Side-chain swaps in a nanobody against a GNAT family N-acetyltransferase

The target was a GNAT family N-acetyltransferase: MSEPMSSIKEVSLRRATVADAESIAKVRIESWLACYRGIIPDSYLDEMKLEDSVLHWRTILEALAVAGERICVFVAESEGQIIGFASGMLLPESKLGIEAELTALYLRPAWQRSGIGRRMLQKVAKVFQAQGVNNLLAWVISDNAAARNFYEDLGGALLREQDFNWDGLELKEAAYGWKDLSILMASVHALPTSLALH

The starting nanobody, numbered sequentially along its chain, was: ELQLVESGGGLVQAGGSLTVSCAASGSTITRHLMGWSRQAPGKERELVAEILGRGRTNYADTVKGRFTISRDNAKNTLYLQMNSLKPEDTAMYYCAANKYIRLSERFQLYWGQGTQVTVSG

Co-folded model of the target and the binder:
């Protein structure tokens, strides 16, 4: 009999490489189909093509060598499979008093309740913190209640909500921010105790 | 669309100084993440310097303390002041601009044609 798996699968976080482009594209498409039904038109969702997304992410990952630490991409990996990714960048101008932005954070649906999103967000924040930036901004489609709750649970504050046009679609977006990353980074030290109480 | 034109390259003796410039048109440089990269013969292109919000800057370790990036927003121009130049700094120097498009996760990258810096001696 094989050894029983632990109740929590081992997940590692590492910098993405160009070899991860296809896996990242698959995670993004799967996450969009799971998250955005009823928010983004089905015609757009059903027309997403893996090959276009792979080319897009290959281009991003190739550009990282010339971006220095201004742009970062991390992957979450379990048993040799990419299950999530996150990306961030330093802003060319501060926005809402904030100098860095979380530009993507996606997990395959099966891993969305496991603290991995928090760990990826903290990895992105740490890259910018090492460069003297102690704040972070994230935009989310306003109707994405799960993402809004996630940012709020991690101490993110709603800074603005506004209309925006994306690819011809009229959407509403919300800006969440950490004006002091110490709250976000301290969650690592507090959460194991809180989780143990359940 | 954003266009970038570098100038100010040339031949300089080791230990000398040179300033290169990048004039931008078609859009404002404040809407882009701006930086300088270089490519020596037979080498991959590498980041040299970048300018961030609130005047923050980052530099490659090989140029820290010798190079200074700056920008003049009114002139829509990016600068790289290079001091204490070494033969290893010989390269084509490129102005680069990145634009991020939310939701599409698209990082658009613009390059100038480059300006040659040659350090002799």
């Amino acid at each position: 009999m094989s050894e029983p798996m632990s109740s929590i699968k081992e997940v590692s976080l590492r910098r993405a490489t160009v070899a991860d482009a296809e896996s990242i594209a698959k995670v993004r498409i799967e996450s969009w189909l799971a998250c955005y039904r009823g928010i983004i038109p089905d015609s757009y969702l059903d027309e997403m093509k893996l090959e276009d997304s792979v080319l897009h992410w290959r281009t991003i990952l190739e550009a990282l060598a010339v971006a220095g630490e201004r742009i970062c991409v991390f992957v979450a990996e379990s048993e040799g499979q990419i299950i999530g990714f996150a990306s961030g960048m330093l802003l060319p101008e501060s926005k809402l008093g904030i100098e860095a932005e979380l530009t993507a954070l996606y997990l395959r649906p099966a891993w969305q309740r496991s603290g991995i999103g928090r760990r990826m967000l903290q990895k992105v924040a740490k890259v910018f913190q090492a460069q003297g930036v102690n704040n972070l901004l994230a935009w989310v489609i306003s109707d994405n209640a799960a993402a809004r709750n996630f940012y709020e649970d991690l101490g993110g504050a709603l800074l603005r909500e506004q209309d925006f046009n994306w690819d011809g679609l009229e959407l509403k977006e919300a800006a969440y921010g950490w004006k002091d990353l110490s709250i976000l980074m301290a969650s690592v030290h507090a959460l194991p105790t809180s989780l143990a109480l359940h | 669309e954003l266009q970038l034109v570098e100038s100010g390259g040339g031949l300089v003796q080791a230990g000398g100084s040179l300033t290169v410039s990048c004039a931008a048109s078609g859009s404002t440089i404040t809407r882009h993440l701006m930086g300088w990269s270089r490519q020596a013969p037979g080498k991959e292109r590498e980041l040299v310097a970048e300018i961030l919000g609130r005047g923050r800057t980052n530099y490659a370790d090989t140029v820290k303390g010798r190079f200074t990036i700056s920008r003049d927003n009114a002139k829509n121009t990016l600068y790289l002041q290079m001091n204490s130049l070494k033969p290893e700094d010989t390269a084509m120097y490129y102005c680069a601009a990145n634009k991020y498009i939310r939701l599409s996760e698209r990082f658009q990258l613009y390059w100038g044609q480059g300006t040659q810096v040659t350090v002799s001696g």

All structures and outcomes described here were computed rather than measured, and came from assessing the interface of each predicted complex.

Mutant 1. With R31Y, the nanobody ranked below the starting design in predicted binding. Its R31, in CDR1, had only grazed the target's P92, and the tyrosine version could not be placed reliably on the target. So marginal a contact did not explain the loss, and the arginine stayed.

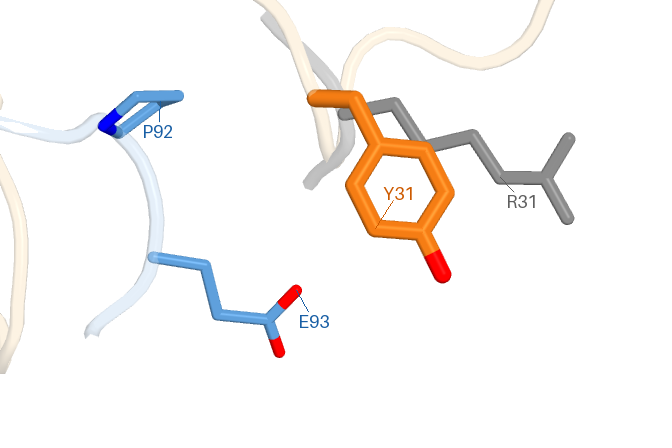
R31Y near target residues P92 and E93, with the old side chain in gray, the new one in orange and the target's residues in blue. These views use one predicted model apiece and draw its polar contacts as dashes; only those that persist from model to model count as bonds in the text.

Mutant 2. Computationally, the nanobody carrying R54K bound comparably to the starting design. In CDR2, R54 had rested against the target's E99. Lysine kept that contact and formed a salt bridge with it, while the binder's R56 lost a hydrogen bond to the backbone of target G132. The gain and loss may have balanced, and the swap was not kept.

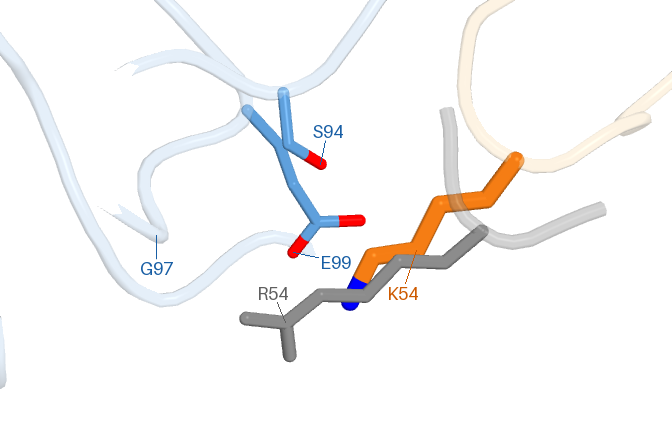
R54K with target residues S94, G97 and E99.

Mutant 3. With L52D+L109I, affinity for the target was expected to decrease. The binder's L52 in CDR2 had lain against target R70 and L90, and its L109 in CDR3 against target A63. No dependable complex emerged. Placing a charge beside a target leucine may have been costly, but the two swaps were not tested apart. Both were dropped.

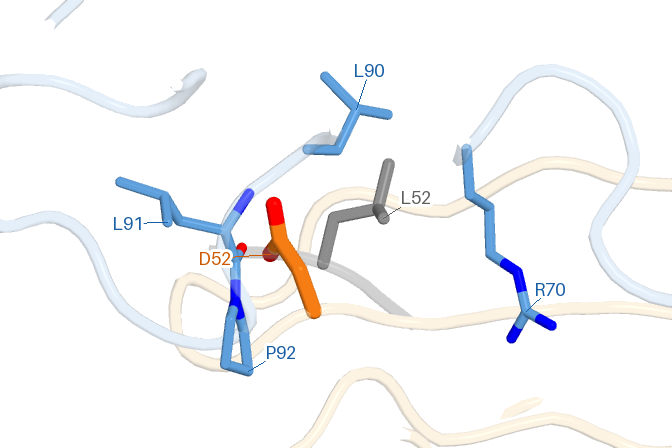
L52D, overlaid on the earlier design's pose, with target residues R70, L90, L91 and P92.

Mutant 4. E50A rendered the nanobody more potent in predicted binding. E50 in CDR2 had formed a salt bridge with the target's R70. Alanine gave that up but still touched R70, which gained a hydrogen bond to the backbone of binder M34. Burying a carboxylate means stripping away its water, a cost that a salt bridge does not always repay, and the smaller side chain may also have let R70 settle against the backbone. This became the best design so far.

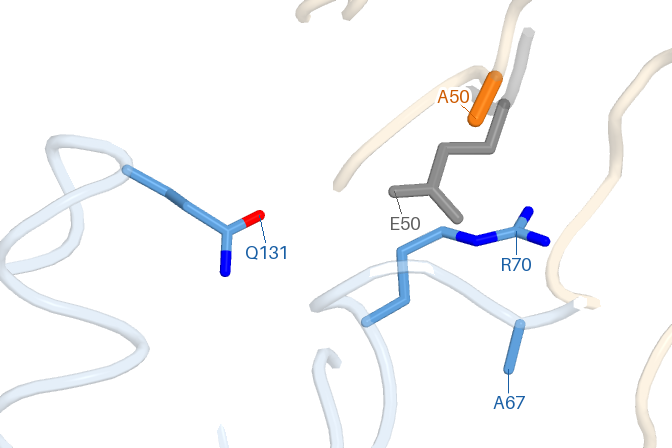
E50A with target residues A67, R70 and Q131.

Mutant 5. Where M34E+L103F was introduced, modelled affinity slipped. The binder's M34 in CDR1 had bonded to target R70 through its backbone. Its L103 in CDR3 had made a backbone hydrogen bond to target R28 and nestled among target W32, I141, F164, W166 and H198. The mutant's placement was uncertain, so either the new charge or the bulkier ring could have been responsible. Neither was retained.

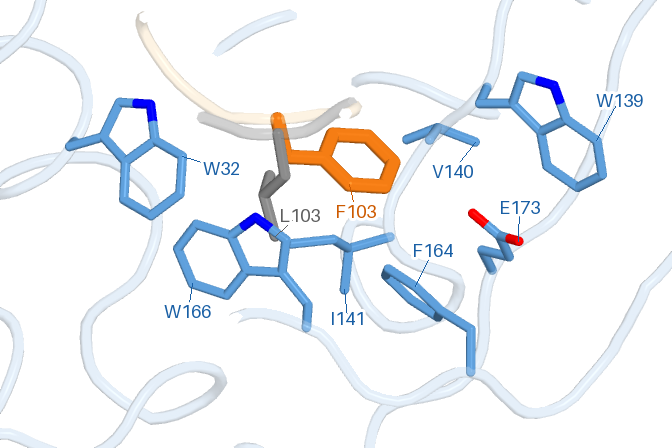
L103F with target residues W32, W139, V140, I141, F164, W166 and E173.

Mutant 6. F107D was predicted to be strongly unfavorable for binding. F107 in CDR3 had covered a largely hydrophobic patch formed by the target's I60, I71, M89 and T103. With aspartate, no convincing binding arrangement was found. A short, charged side chain probably could neither fill that space nor find a partner for its charge, and the swap was discarded.

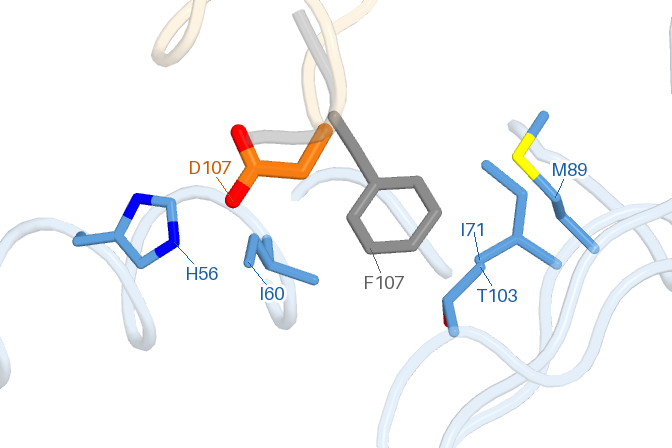
F107D, overlaid on the earlier design's pose, with target residues H56, I60, I71, M89 and T103.

Mutant 7. With Y100V+E105K, the nanobody ranked far below the best design so far in predicted binding. In CDR3, Y100 had leaned on target M89 and T103 and hydrogen-bonded to the latter's backbone. The binder's E105 had formed a salt bridge with target R28 and also contacted H56 and W57. The mutant gave no trustworthy complex. Lysine may have been repelled by R28, and valine may have lacked the ring's reach. The pair was dropped.

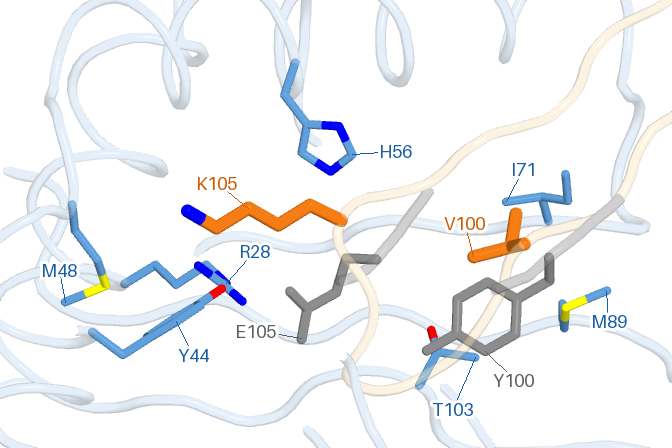
Y100V+E105K, overlaid on the earlier design's pose, with target residues R28, Y44, M48, H56, I71, M89 and T103.

Mutant 8. Computationally, the nanobody carrying M34Y+Y100N bound much less favorably than the best design so far. The swaps altered the CDR1 residue whose backbone held target R70 and removed the CDR3 ring lying on target M89 and T103. The new contacts could not be established. A second large loss involving binder Y100 suggested that its ring mattered, although neither mutant isolated it. These swaps were also set aside.

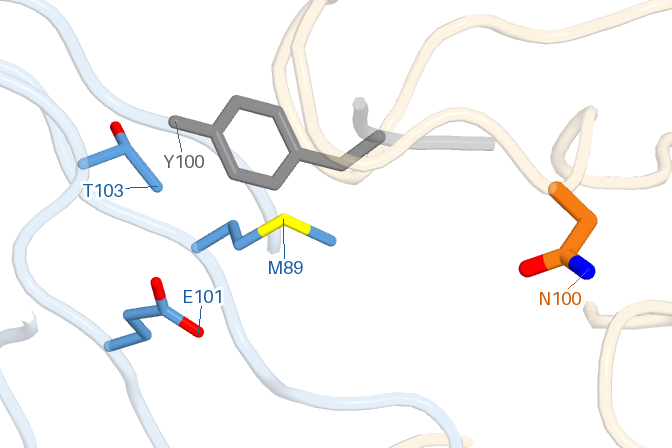
Y100N, overlaid on the earlier design's pose, with target residues M89, E101 and T103.

Mutant 9. With I51D, affinity was expected to fall. I51 in CDR2 had only brushed target R70, and aspartate made no lasting target contact. Elsewhere, binder R31 gained a salt bridge to target E93, but binder T30 lost its hydrogen bond to that residue and binder L33 lost contact with target L90. The binder's E105 also shifted its packing from target R28 to Y106. This isoleucine usually points into a nanobody's core, so a charge may have disturbed the loops indirectly. I51 stayed.

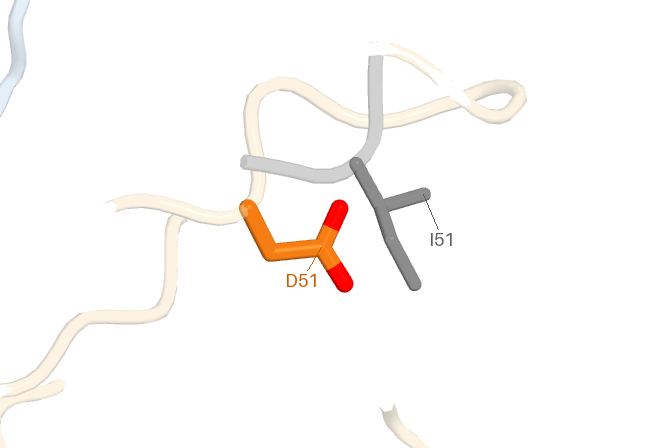
I51D, with no target residue close enough to be drawn.

Mutant 10. R54H+R102S rendered the nanobody far less potent in modelled binding. Both binder arginines had formed salt bridges, R54 in CDR2 with target E99 and R102 in CDR3 with target E173. R102 had also lain against target W139 and H198. The mutant could not be positioned with confidence. Removing positive charge opposite two glutamates plausibly explained the loss, though each swap's share was unknown. Neither was carried forward.

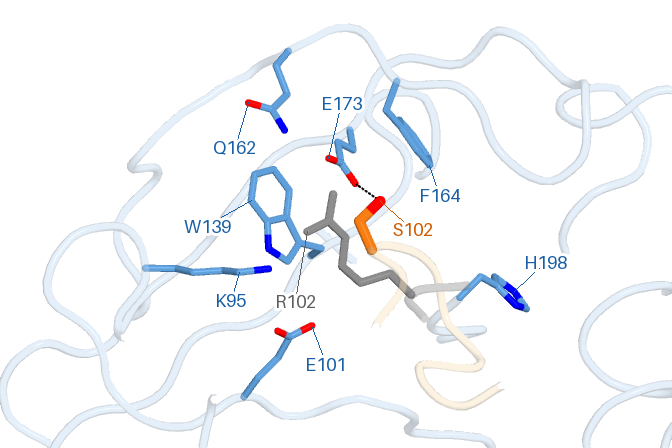
R102S with target residues K95, E101, W139, Q162, F164, E173 and H198.

Mutant 11. Where R56T was made, predicted affinity declined. R56 in CDR2 had paired with the target's E99, a salt bridge that short, neutral threonine could not reproduce. That may have been the cost in this design, but the mutant complex was too uncertain to confirm it. The arginine was kept.

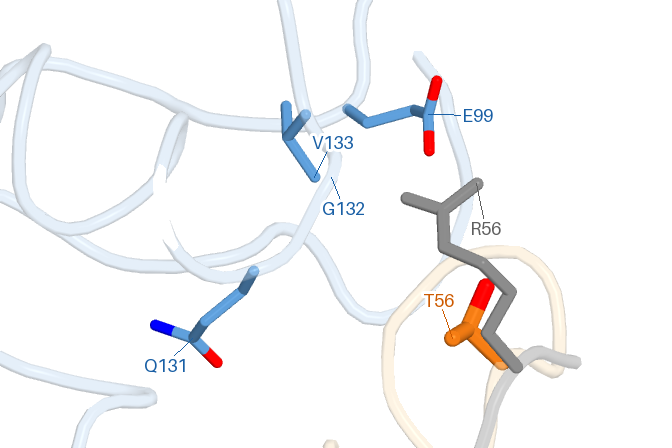
R56T, overlaid on the earlier design's pose, with target residues E99, Q131, G132 and V133.

Mutant 12. R102L was computed to be highly unfavorable for binding. The binder's R102 had sat near a like charge, target K95, but had also packed against target W139, hydrogen-bonded to H198 and paired with E173. Leucine yielded no reliable pose. This single swap showed that the position mattered on its own, and suggested that arginine's reach and polar contacts outweighed any repulsion. R102 remained.

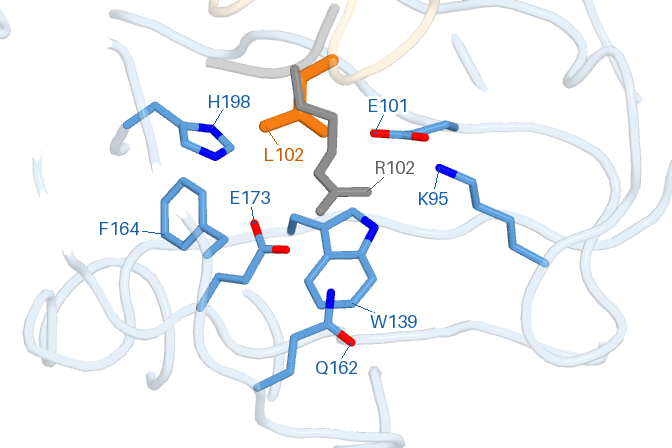
R102L with target residues K95, E101, W139, Q162, F164, E173 and H198.

Mutant 13. With N98L+F107L, the nanobody ranked far above the best design so far in predicted binding. In CDR3, N98 had touched target I71, whereas L98 met target A67. The binder's L107 kept the phenylalanine's contacts with target I60 and I71 but not those with M89 and T103. Binder L33 now reached target I71, while binder T30 and Y100 lost hydrogen bonds. The two leucines together probably fitted this nonpolar surface well enough to outweigh those losses. Both were carried forward.

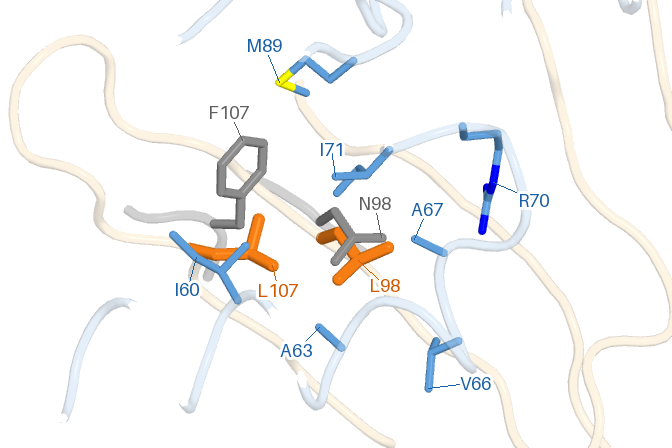
N98L+F107L with target residues I60, A63, V66, A67, R70, I71 and M89.

Mutant 14. Computationally, the nanobody carrying T30S+L107F bound far less favorably than the best design so far. S30 in CDR1 touched target E93 as threonine had, and the restored F107 added target M89 to I60 and I71. Binder Y100 regained its hydrogen bond, and binder E105 traded contacts with target W57 for hydrogen bonds to H56 and Y106. These contacts did not explain so large a loss. Leucine may have fitted better alongside binder L98, but T30S could also have contributed. Both swaps were dropped.

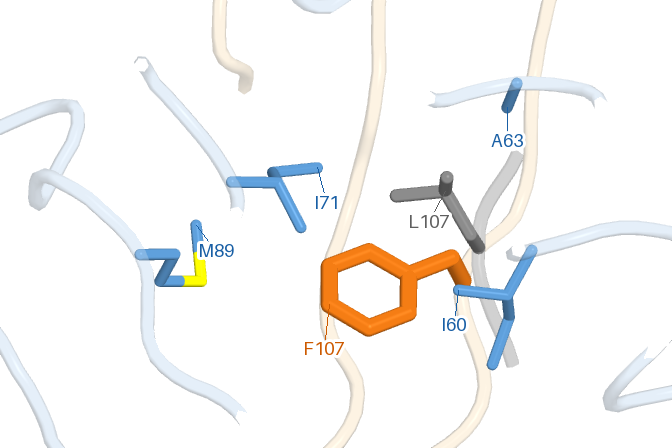
L107F with target residues I60, A63, I71 and M89.

Mutant 15. With G35D, affinity was expected to decrease. G35 in CDR1 had scarcely reached target R70, whereas aspartate pressed against it and formed a salt bridge. Despite some added packing elsewhere, binder L33 lost its contacts with target R70, I71 and L90. As at binder position 50, an acid facing R70 appeared to cost more than it returned, and glycine stayed.

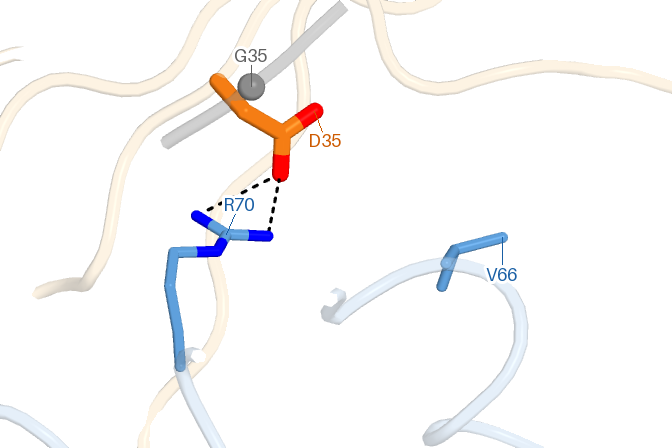
G35D with target residues V66 and R70.

Mutant 16. R102I rendered the nanobody much less potent in predicted binding. The binder's R102 had still been lying on target W139 and pairing with E173, and the isoleucine version found no well-defined position on the target. As with leucine, hydrophobic bulk seemed a poor substitute for a long, positive side chain. The swap was discarded.

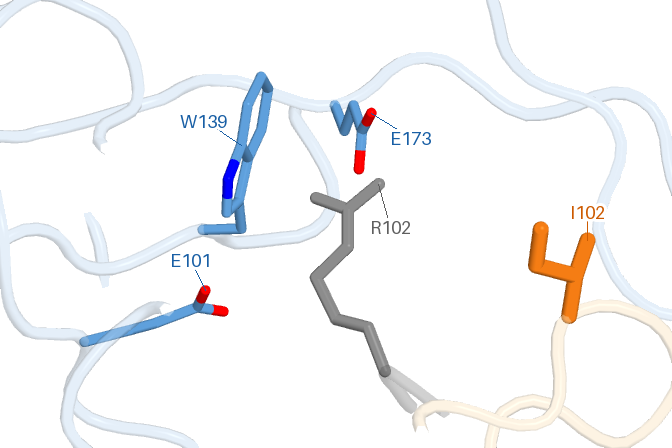
R102I, overlaid on the earlier design's pose, with target residues E101, W139 and E173.

Mutant 17. Where G53V+L103Q was introduced, modelled affinity climbed. G53 in CDR2 had made no stable target contact, while valine reached target L90 and E99. In CDR3, Q103 stayed against target F164, gave up the leucine's contacts with R28 and W166, and formed a backbone-to-backbone hydrogen bond with D167. Binder R54 gained a hydrogen bond to the backbone of target G132, and binder R56 lost its salt bridge to E99. Added packing, a repositioned CDR3 or both may have helped, and the pair was kept.

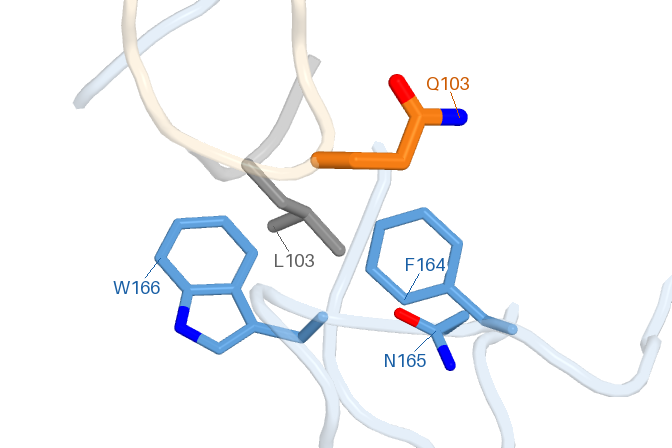
L103Q, with the old binder overlaid on the new pose, beside target residues F164, N165 and W166.

The best design overall carried E50A+G53V+N98L+L103Q+F107L and ranked far above the start in predicted binding, with a confidently modelled interface.

Its sequence was: ELQLVESGGGLVQAGGSLTVSCAASGSTITRHLMGWSRQAPGKERELVAAILVRGRTNYADTVKGRFTISRDNAKNTLYLQMNSLKPEDTAMYYCAALKYIRQSERLQLYWGQGTQVTVSG

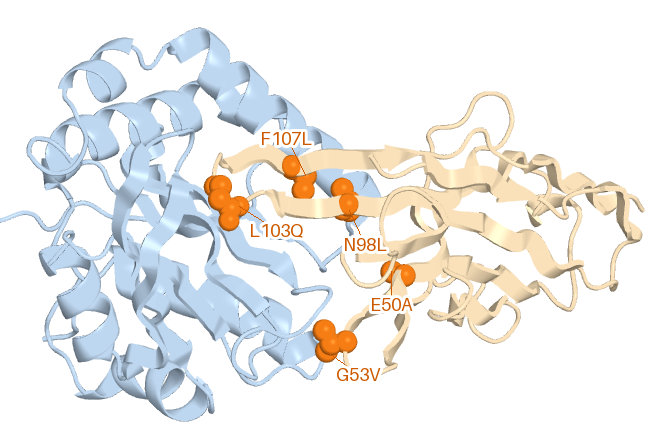
The whole final complex, with the target in pale blue, the binder in pale orange and the side chains that differ from the start as orange spheres.

Against this target, the predictions favored nonpolar side chains of fitting size over the surface formed by target I60, V66, A67 and I71. Binder L98 and L107, introduced together, covered it with help from framework L47 and W111. Nearby, binder L33, L52 and V53 gathered around target L90, and the aromatic Y100 lay on target M89 and T103. Target R70 was best accommodated by small residues at binder positions 35 and 50 and by hydrogen bonds from the binder's backbone.

The predictions also favored specific charges. The clearest case was arginine at binder position 102, facing target W139 and E173. Less directly, they supported positive residues at binder positions 54 and 56 near target E99, and glutamate at 105 opposite target R28. Binder R31, which ended up paired with target E93, was preferred to tyrosine, and position 103 accepted glutamine against target F164 in the company of V53. The swaps to avoid, by these predictions, were those that replaced binder R102 with an uncharged residue, put aspartate at hydrophobic positions such as 51 or 107, or pointed an acid at target R70, and probably those that removed the ring of binder Y100.